Biochemist: The target is a glyoxalase-like domain-containing protein from Actinomycetes: MSAPAFRLSATVLGSPDPRGLAAFYRELLTWSTLVERPDWVVIGPRDGATPGLAFQLEDGHVPPAWPAGPGEQQMQAHLDVAVDDLHAGVTHATALGASLAPHQPQDDVRVLLDPAGHPFCLFAAAG

The starting minibinder has 74 residues: GPYDKFGPLNAAVARVIAAFLEALQQAREEGSPNAESLERILLRILETNIKTAKELGQDEFLDWLLKVYKEALQ

Predicted starting complex, target first:
Amino acid sequence: MSAPAFRLSATVLGSPDPRGLAAFYRELLTWSTLVERPDWVVIGPRDGATPGLAFQLEDGHVPPAWPAGPGEQQMQAHLDVAVDDLHAGVTHATALGASLAPHQPQDDVRVLLDPAGHPFCLFAAAG
Amino acid sequence: GPYDKFGPLNAAVARVIAAFLEALQQAREEGSPNAESLERILLRILETNIKTAKELGQDEFLDWLLKVYKEALQ
């Protein structure tokens, strides 16, 4: 008897607006919407690959602090997003609704905040 | 799509803005406590793009952004 098969289907982010936050990542990643409800949106690659991203309505959403001080909401997890040109990538993501985080500890990575305030990292894809 | 006339980046920006505006309008209609957060997010995205559209002389996109800005303030 074989063990159960597991597959990671998506990472879920909380948002005051799952539809707007999903639109940001859909446009950033050039992905497709798979499910769209006012309280729940799922996006994924156009070829149907997994994992995708999902967005859940959170009333009273409190964005994480990064870096977090004592008592502040820790981010706990974040997305790493590769791009072919880091500076162009920052300009593009900012136009779509991201902002630069106040602290940038590495020259070859940029920490951005998505429209809901989740930190994520942007870095060049070159190996 | 309806935003293709703005070029690829600005069309993508417009789709994000439209999604937040629709959510804001629905949140206002429903009396959702999230309406204030959605307004703040949407206005920030609009202000960033209004500044850039002015700098680049993108008159048609700028006109659309200003129209949405007025709607967001309702």
């Amino acid at each position: 008897m074989s063990a159960p098969a597991f597959r990671l289907s998506a990472t879920v982010l909380g948002s005051p607006d799952p539809r707007g936050l999903a639109a940001f990542y859909r446009e950033l990643l050039t992905w497709s919407t798979l499910v769209e409800r006012p309280d729940w949106v799922v996006i994924g690659p156009r070829d149907g690959a997994t994992p995708g991203l999902a967005f859940q309505l959170e009333d009273g959403h409190v964005p994480p602090a990064w870096p977090a001080g004592p008592g502040e909401q820790q981010m706990q997890a974040h997305l790493d997003v590769a791009v072919d040109d880091l500076h162009a990538g920052v300009t593009h993501a900012t136009a779509l609704g991201a902002s630069l985080a106040p602290h940038q500890p590495q020259d070859d990575v940029r920490v951005l905040l998505d429209p809901a305030g989740h930190p994520f990292c942007l870095f060049a894809a070159a190996g | 799509g309806p935003y293709d006339k703005f070029g690829p980046l600005n069309a993508a920006v417009a789709r994000v803005i439209a999604a937040f505006l629709e959510a804001l309008q629905q949140a206002r209609e429903e009396g959702s406590p999230n309406a204030e957060s959605l307004e703040r997010i949407l206005l920030r995205i609009l202000e960033t793009n209004i500044k850039t559209a002015k700098e680049l002389g993108q008159d048609e996109f700028l006109d659309w952004l200003l129209k949405v800005y007025k709607e967001a303030l309702q």

Where do they meet?

Structural biologist: Every structure and binding verdict here is computed rather than measured. The binder's first helix lays Leu9, Val13 and Val16 against a helical surface that includes target Phe24, Ala95 and Leu96. It also meets the target's charged Asp17, Arg19 and Glu27. The second helix follows target loops at Pro16, Gly97 and Pro115. Each mutant is compared with the template, meaning the best design so far.

Biochemist: In the model, does serine in place of binder Ala23 tighten or loosen the complex?

Structural biologist: It tightens the modelled complex. Alanine only rests against target Asp17. Serine keeps that contact and adds a hydrogen bond, probably because its small hydroxyl suits the carboxylate. This mutant becomes the template.

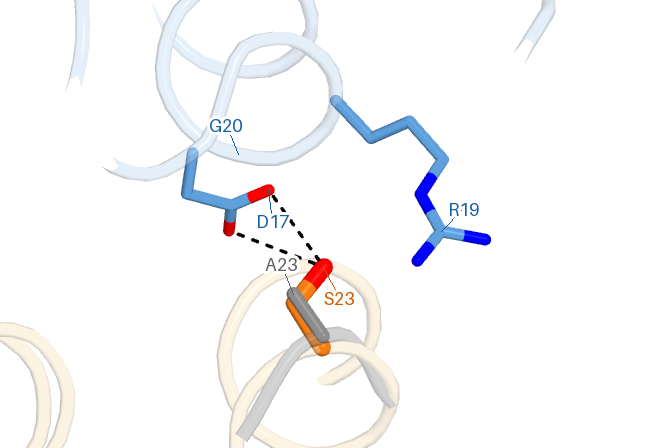
Serine in place of Ala23 near target Asp17, Arg19 and Gly20, with the old side chain gray, the new one orange and target residues blue. Each close-up shows one of several predicted models, with close polar atoms joined by dashes; the text counts only contacts that most of the models share.

Biochemist: Can a mutant with leucine in place of Val13 and arginine in place of Ile45 out-bind the template?

Structural biologist: No, it is predicted to fall far short. Binder Val13 sits against target Ala95 and Leu96, and binder Ile45 against target Gly97. The mutant has no reliable placement. Larger side chains may crowd these spots, but neither swap can be blamed alone.

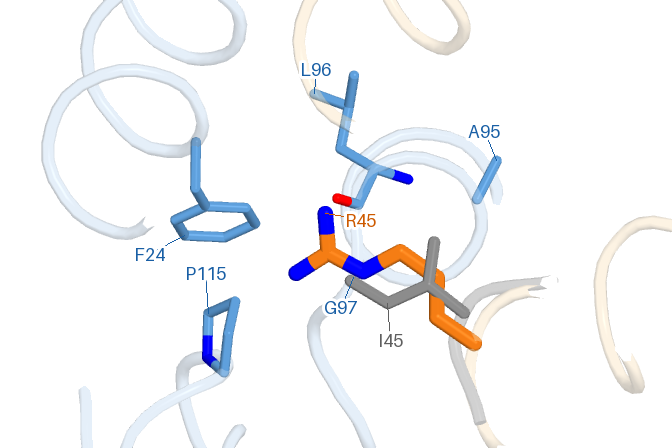
Arginine in place of Ile45, overlaid on the template pose near target Leu96, Gly97 and Pro115.

Biochemist: Is it fair to say that methionine in place of Asn49 outperforms the template?

Structural biologist: No, it underperforms badly in the prediction. This second-helix asparagine hydrogen-bonds to the backbone of target Ala95. Methionine cannot donate such a bond, which may be why no convincing complex emerges.

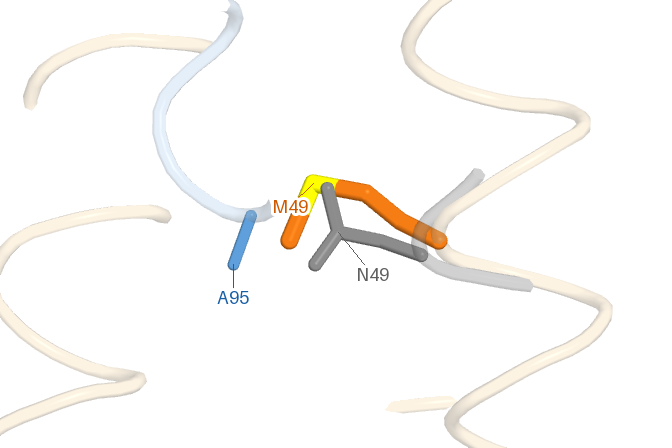
Methionine in place of Asn49, overlaid on the template pose beside target Ala95.

Biochemist: I'm tempted to drop the mutant with isoleucine in place of Leu38 and arginine in place of Ile45. Would I miss a better binder?

Structural biologist: No, predicted binding declines sharply. Binder Leu38 normally touches target Pro16 and Asp17, but the mutant's contacts are uncertain. Arginine at 45 appears in both double mutants, making it a suspect without isolating it.

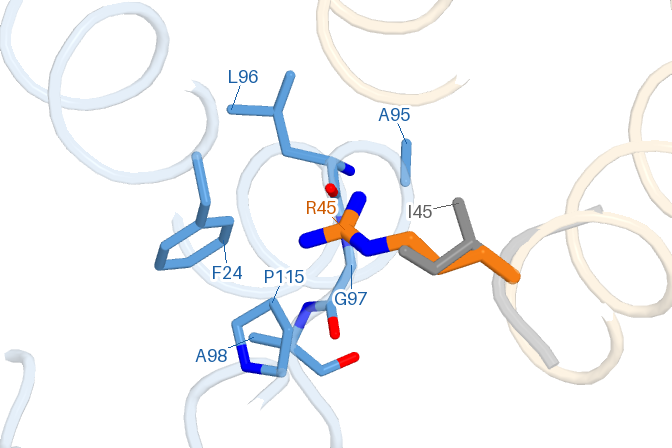
Arginine in place of Ile45, superimposed on the template pose near target Gly97, Ala98 and Pro115.

Biochemist: How would asparagine in place of Leu38 change engagement with the target?

Structural biologist: It greatly weakens predicted engagement, leaving no dependable pose. A polar amide is probably a poor substitute for leucine's hydrocarbon beside the ring of target Pro16.

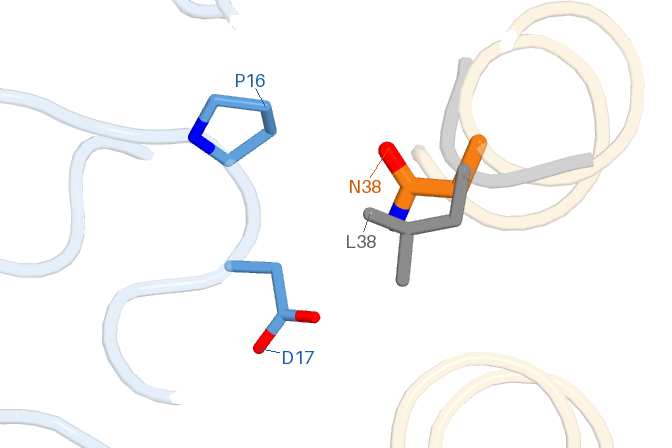
Asparagine in place of Leu38, overlaid on the template pose by target Pro16 and Asp17.

Biochemist: Is the mutant with leucine in place of Asn34 worth synthesizing for tighter binding?

Structural biologist: Probably not, as predicted binding looks unchanged. The asparagine hydrogen-bonds to target Asp59 and the backbone of Pro16 and Gly60. Leucine simply leans on Pro16 and Asp59, so packing may offset the lost bonds.

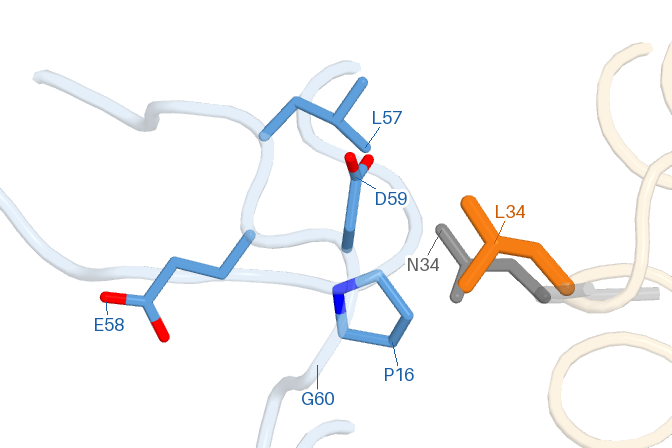
Leucine in place of Asn34, near target Pro16, Asp59 and Gly60.

Biochemist: Does glutamine in place of Leu38 tighten or loosen the modelled complex?

Structural biologist: It loosens it greatly, and the model cannot place the binder with confidence. Glutamine reaches further than asparagine yet also fails by target Pro16 and Asp17, suggesting that polarity is the trouble.

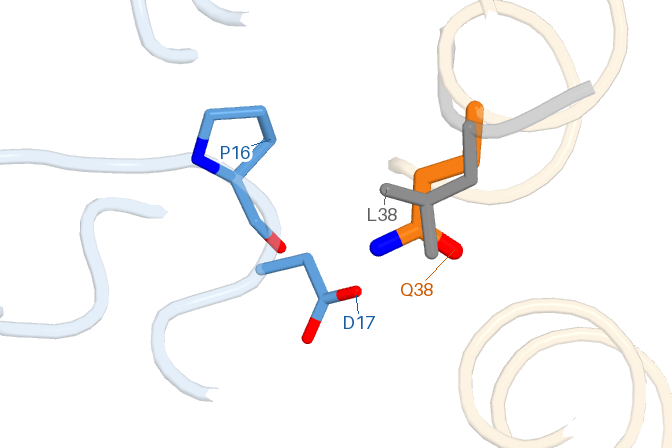
Glutamine in place of Leu38, overlaid on the template pose by target Pro16 and Asp17.

Biochemist: Can glutamate in place of Arg15 beat the template?

Structural biologist: No, its predicted binding falls far short. Arg15, on the binder's first helix, forms a salt bridge with target Glu27. The new arrangement is uncertain, but facing one acid with another would plausibly turn attraction into repulsion.

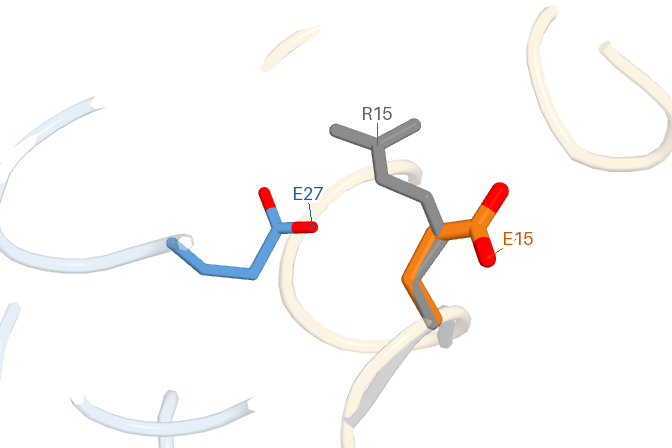
Glutamate in place of Arg15, overlaid on the template pose beside target Glu27.

Biochemist: Does lysine in place of Arg15 outperform the template?

Structural biologist: No, it is predicted to underperform by a wide margin. Lysine keeps the charge but holds no stable contact with the target. Arginine both packs against target Glu27 and pairs with it, so its reach and flat guanidinium group seem to matter.

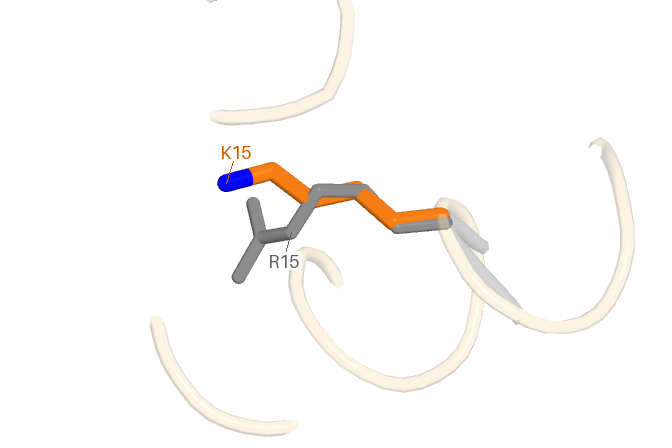
Lysine in place of Arg15, with the template overlaid on the mutant's pose and no target residue close enough to draw.

Biochemist: Would I miss a better binder by dropping tyrosine in place of Ser23?

Structural biologist: No, drop it, because computed binding declines steeply. No trustworthy pose emerges. The large ring probably cannot fit where alanine fits and where serine hydrogen-bonds to target Asp17.

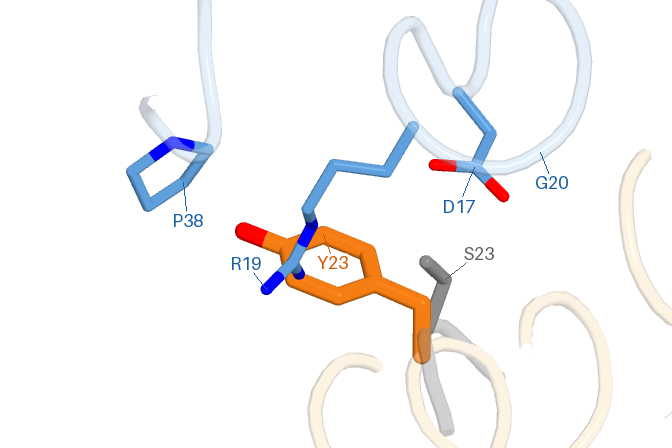
Tyrosine in place of Ser23, overlaid on the template pose near target Asp17, Arg19 and Gly20.

Biochemist: What does leucine in place of Arg44 do to engagement?

Structural biologist: It weakens modelled engagement. The arginine reaches from the second helix to hydrogen-bond with the backbone of target Gly97. Leucine has no side-chain donor and finds no lasting contact, which may explain the loss.

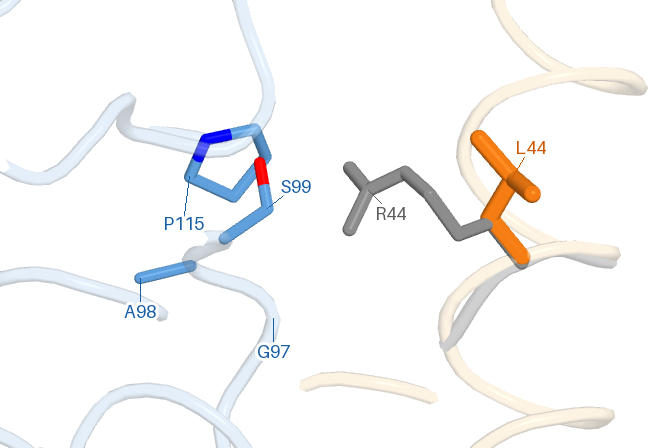
Leucine in place of Arg44, near target Gly97, Ala98 and Ser99.

Biochemist: Is a mutant with histidine in place of Phe20 and aspartate in place of Gln26 worth making?

Structural biologist: Likely yes, since it is predicted to bind better. Aspartate turns glutamine's hydrogen bond with target Arg19 into a salt bridge. Histidine touches only target Gly20, whereas phenylalanine also reaches Asp17 and Pro115. Charge pairing is an appealing explanation, but the swaps come together, so neither gets sole credit. Both enter the template.

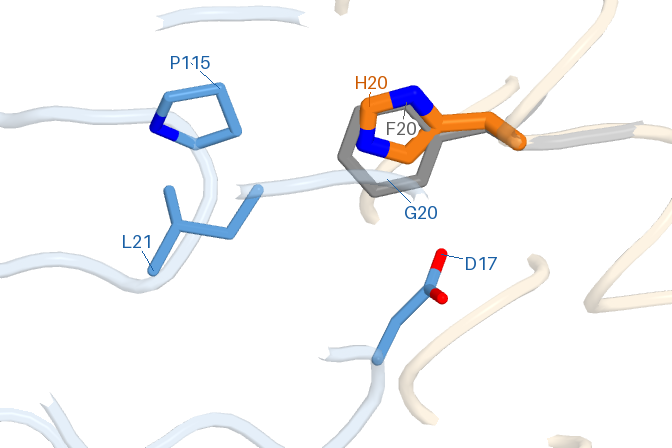
Histidine in place of Phe20, near target Asp17, Gly20 and Pro115.

Biochemist: Is the computed complex tighter or looser with tyrosine in place of His20?

Structural biologist: Much looser in the model, with no settled pose. Histidine lies against target Gly20, where the lack of a side chain allows a close approach. Phenylalanine also fits there, so tyrosine's extra hydroxyl may exceed the available room.

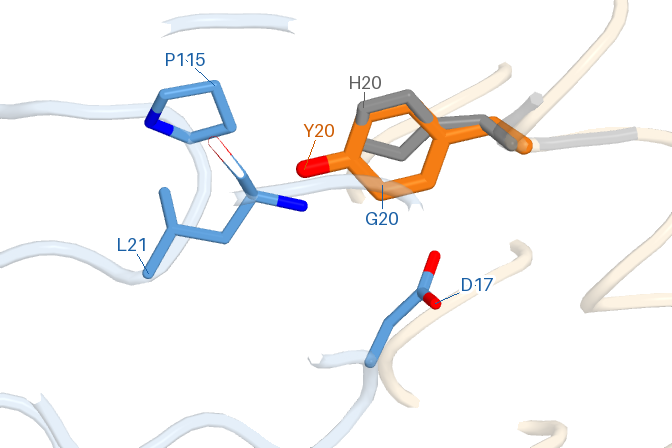
Tyrosine in place of His20, overlaid on the template pose near target Asp17, Gly20 and Leu21.

Biochemist: Can methionine in place of Asn34 out-bind the template?

Structural biologist: No, the prediction is a tie. Methionine gives up hydrogen bonds to target Asp59 and the Pro16 backbone but still touches Pro16. As with leucine, those bonds seem replaceable.

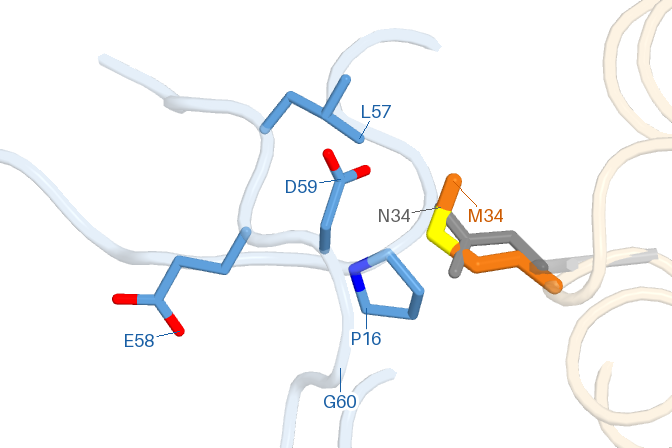
Methionine in place of Asn34, near target Pro16, Asp59 and Gly60.

Biochemist: Would you say valine in place of Ile45 outperforms the template?

Structural biologist: No, it does far worse in the prediction. Valine still meets target Gly97, but binder Ile41 loses target Pro115, while binder His20 gains a hydrogen bond to target Asp17. Isoleucine's extra carbon may help seat the second helix, though these small changes hardly explain so large a loss.

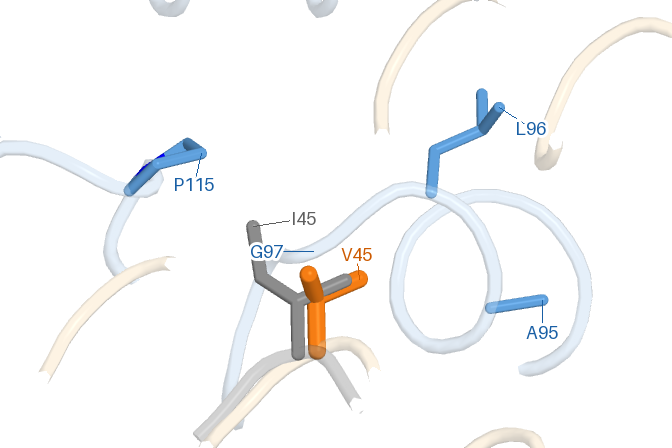
Valine in place of Ile45, near target Leu96, Gly97 and Pro115.

Biochemist: If I leave out isoleucine in place of Leu38 as a single swap, do I miss a better binder?

Structural biologist: Yes, keep it, as it is predicted to bind better. Isoleucine retains target Asp17 and lets go of Pro16, which binder Ser37 now touches. Different branching may let the helix settle while keeping this position hydrophobic. The swap joins the template. It also deepens suspicion of arginine at 45 in the earlier pairing, although the template has since changed.

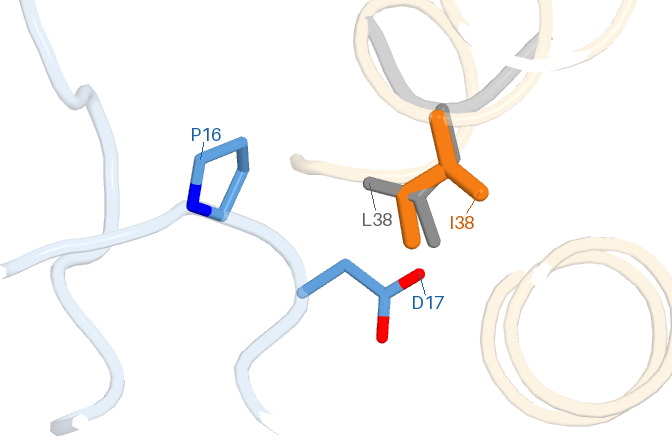
Isoleucine in place of Leu38, beside target Pro16 and Asp17.

Biochemist: How would glutamine in place of Glu39 affect engagement?

Structural biologist: It leaves predicted engagement about the same. Neither side chain makes a persistent target contact from this second-helix position, so its charge probably matters little.

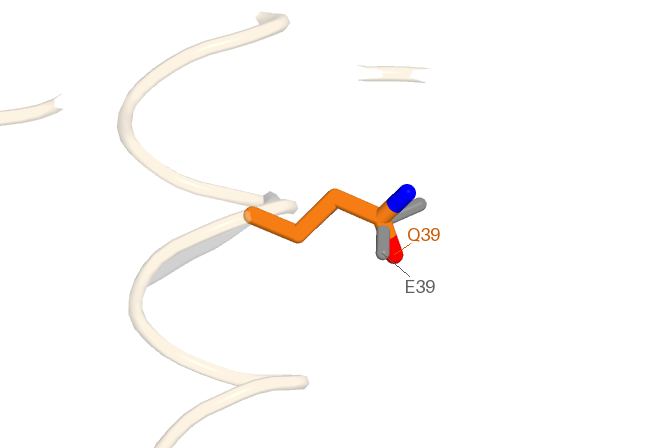
Glutamine in place of Glu39, with no target residue close enough to draw.

Biochemist: For tighter binding, should I synthesize the mutant with phenylalanine in place of Ile38 and tyrosine in place of Asn49?

Structural biologist: No, it is expected to bind far worse. In the template, these positions touch target Asp17 and hydrogen-bond to the target Ala95 backbone, respectively. The mutant cannot be placed reliably. Either ring might crowd the interface, and their effects cannot be separated.

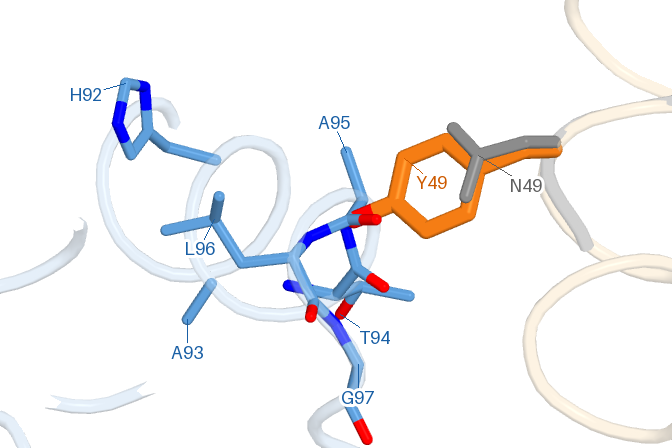
Tyrosine in place of Asn49, overlaid on the template pose near target Thr94, Ala95 and Leu96.

Biochemist: Which design ranks highest overall?

Structural biologist: The one carrying His20, Ser23, Asp26 and Ile38: GPYDKFGPLNAAVARVIAAHLESLQDAREEGSPNAESIERILLRILETNIKTAKELGQDEFLDWLLKVYKEALQ

Its predicted binding is far better than the starting design's, and its interface is modelled with confidence.

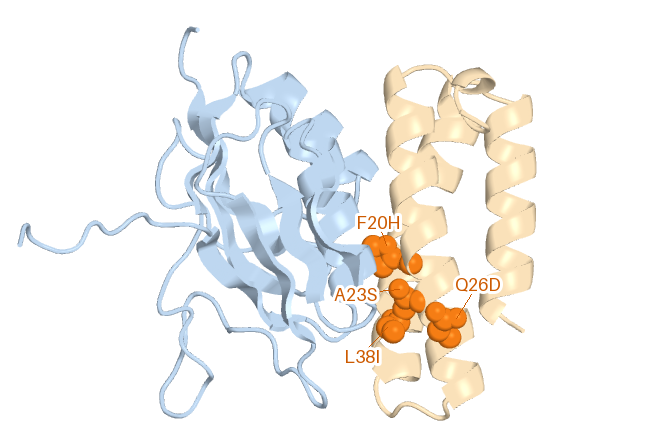
The whole final complex, with the target pale blue, the binder pale orange and side chains that differ from the start as orange spheres.

Biochemist: So what does this target want from a binder?

Structural biologist: The predictions favor close nonpolar packing alongside well-matched polar groups. On the first helix, binder Leu9, Val13 and Val16 cover the target's helical surface, though their individual importance is untested. Position 15 favors arginine for target Glu27, and position 23 a small hydroxyl for target Asp17. Histidine at 20 and aspartate at 26 are favored as a pair, with binder Asp26 and Glu22 both forming salt bridges to target Arg19.

On the second helix, the predictions favor isoleucine at 38 and 45 against the target's loops, and asparagine at 49 for the backbone of target Ala95. Arginine is preferred to leucine at 44, although its hydrogen bond is absent from the final model. Positions 34 and 39 tolerate the swaps tried.

They argue against glutamate or lysine at 15, tyrosine at 20 or 23, polar amides at 38, valine and probably arginine at 45, and giving up the amide at 49.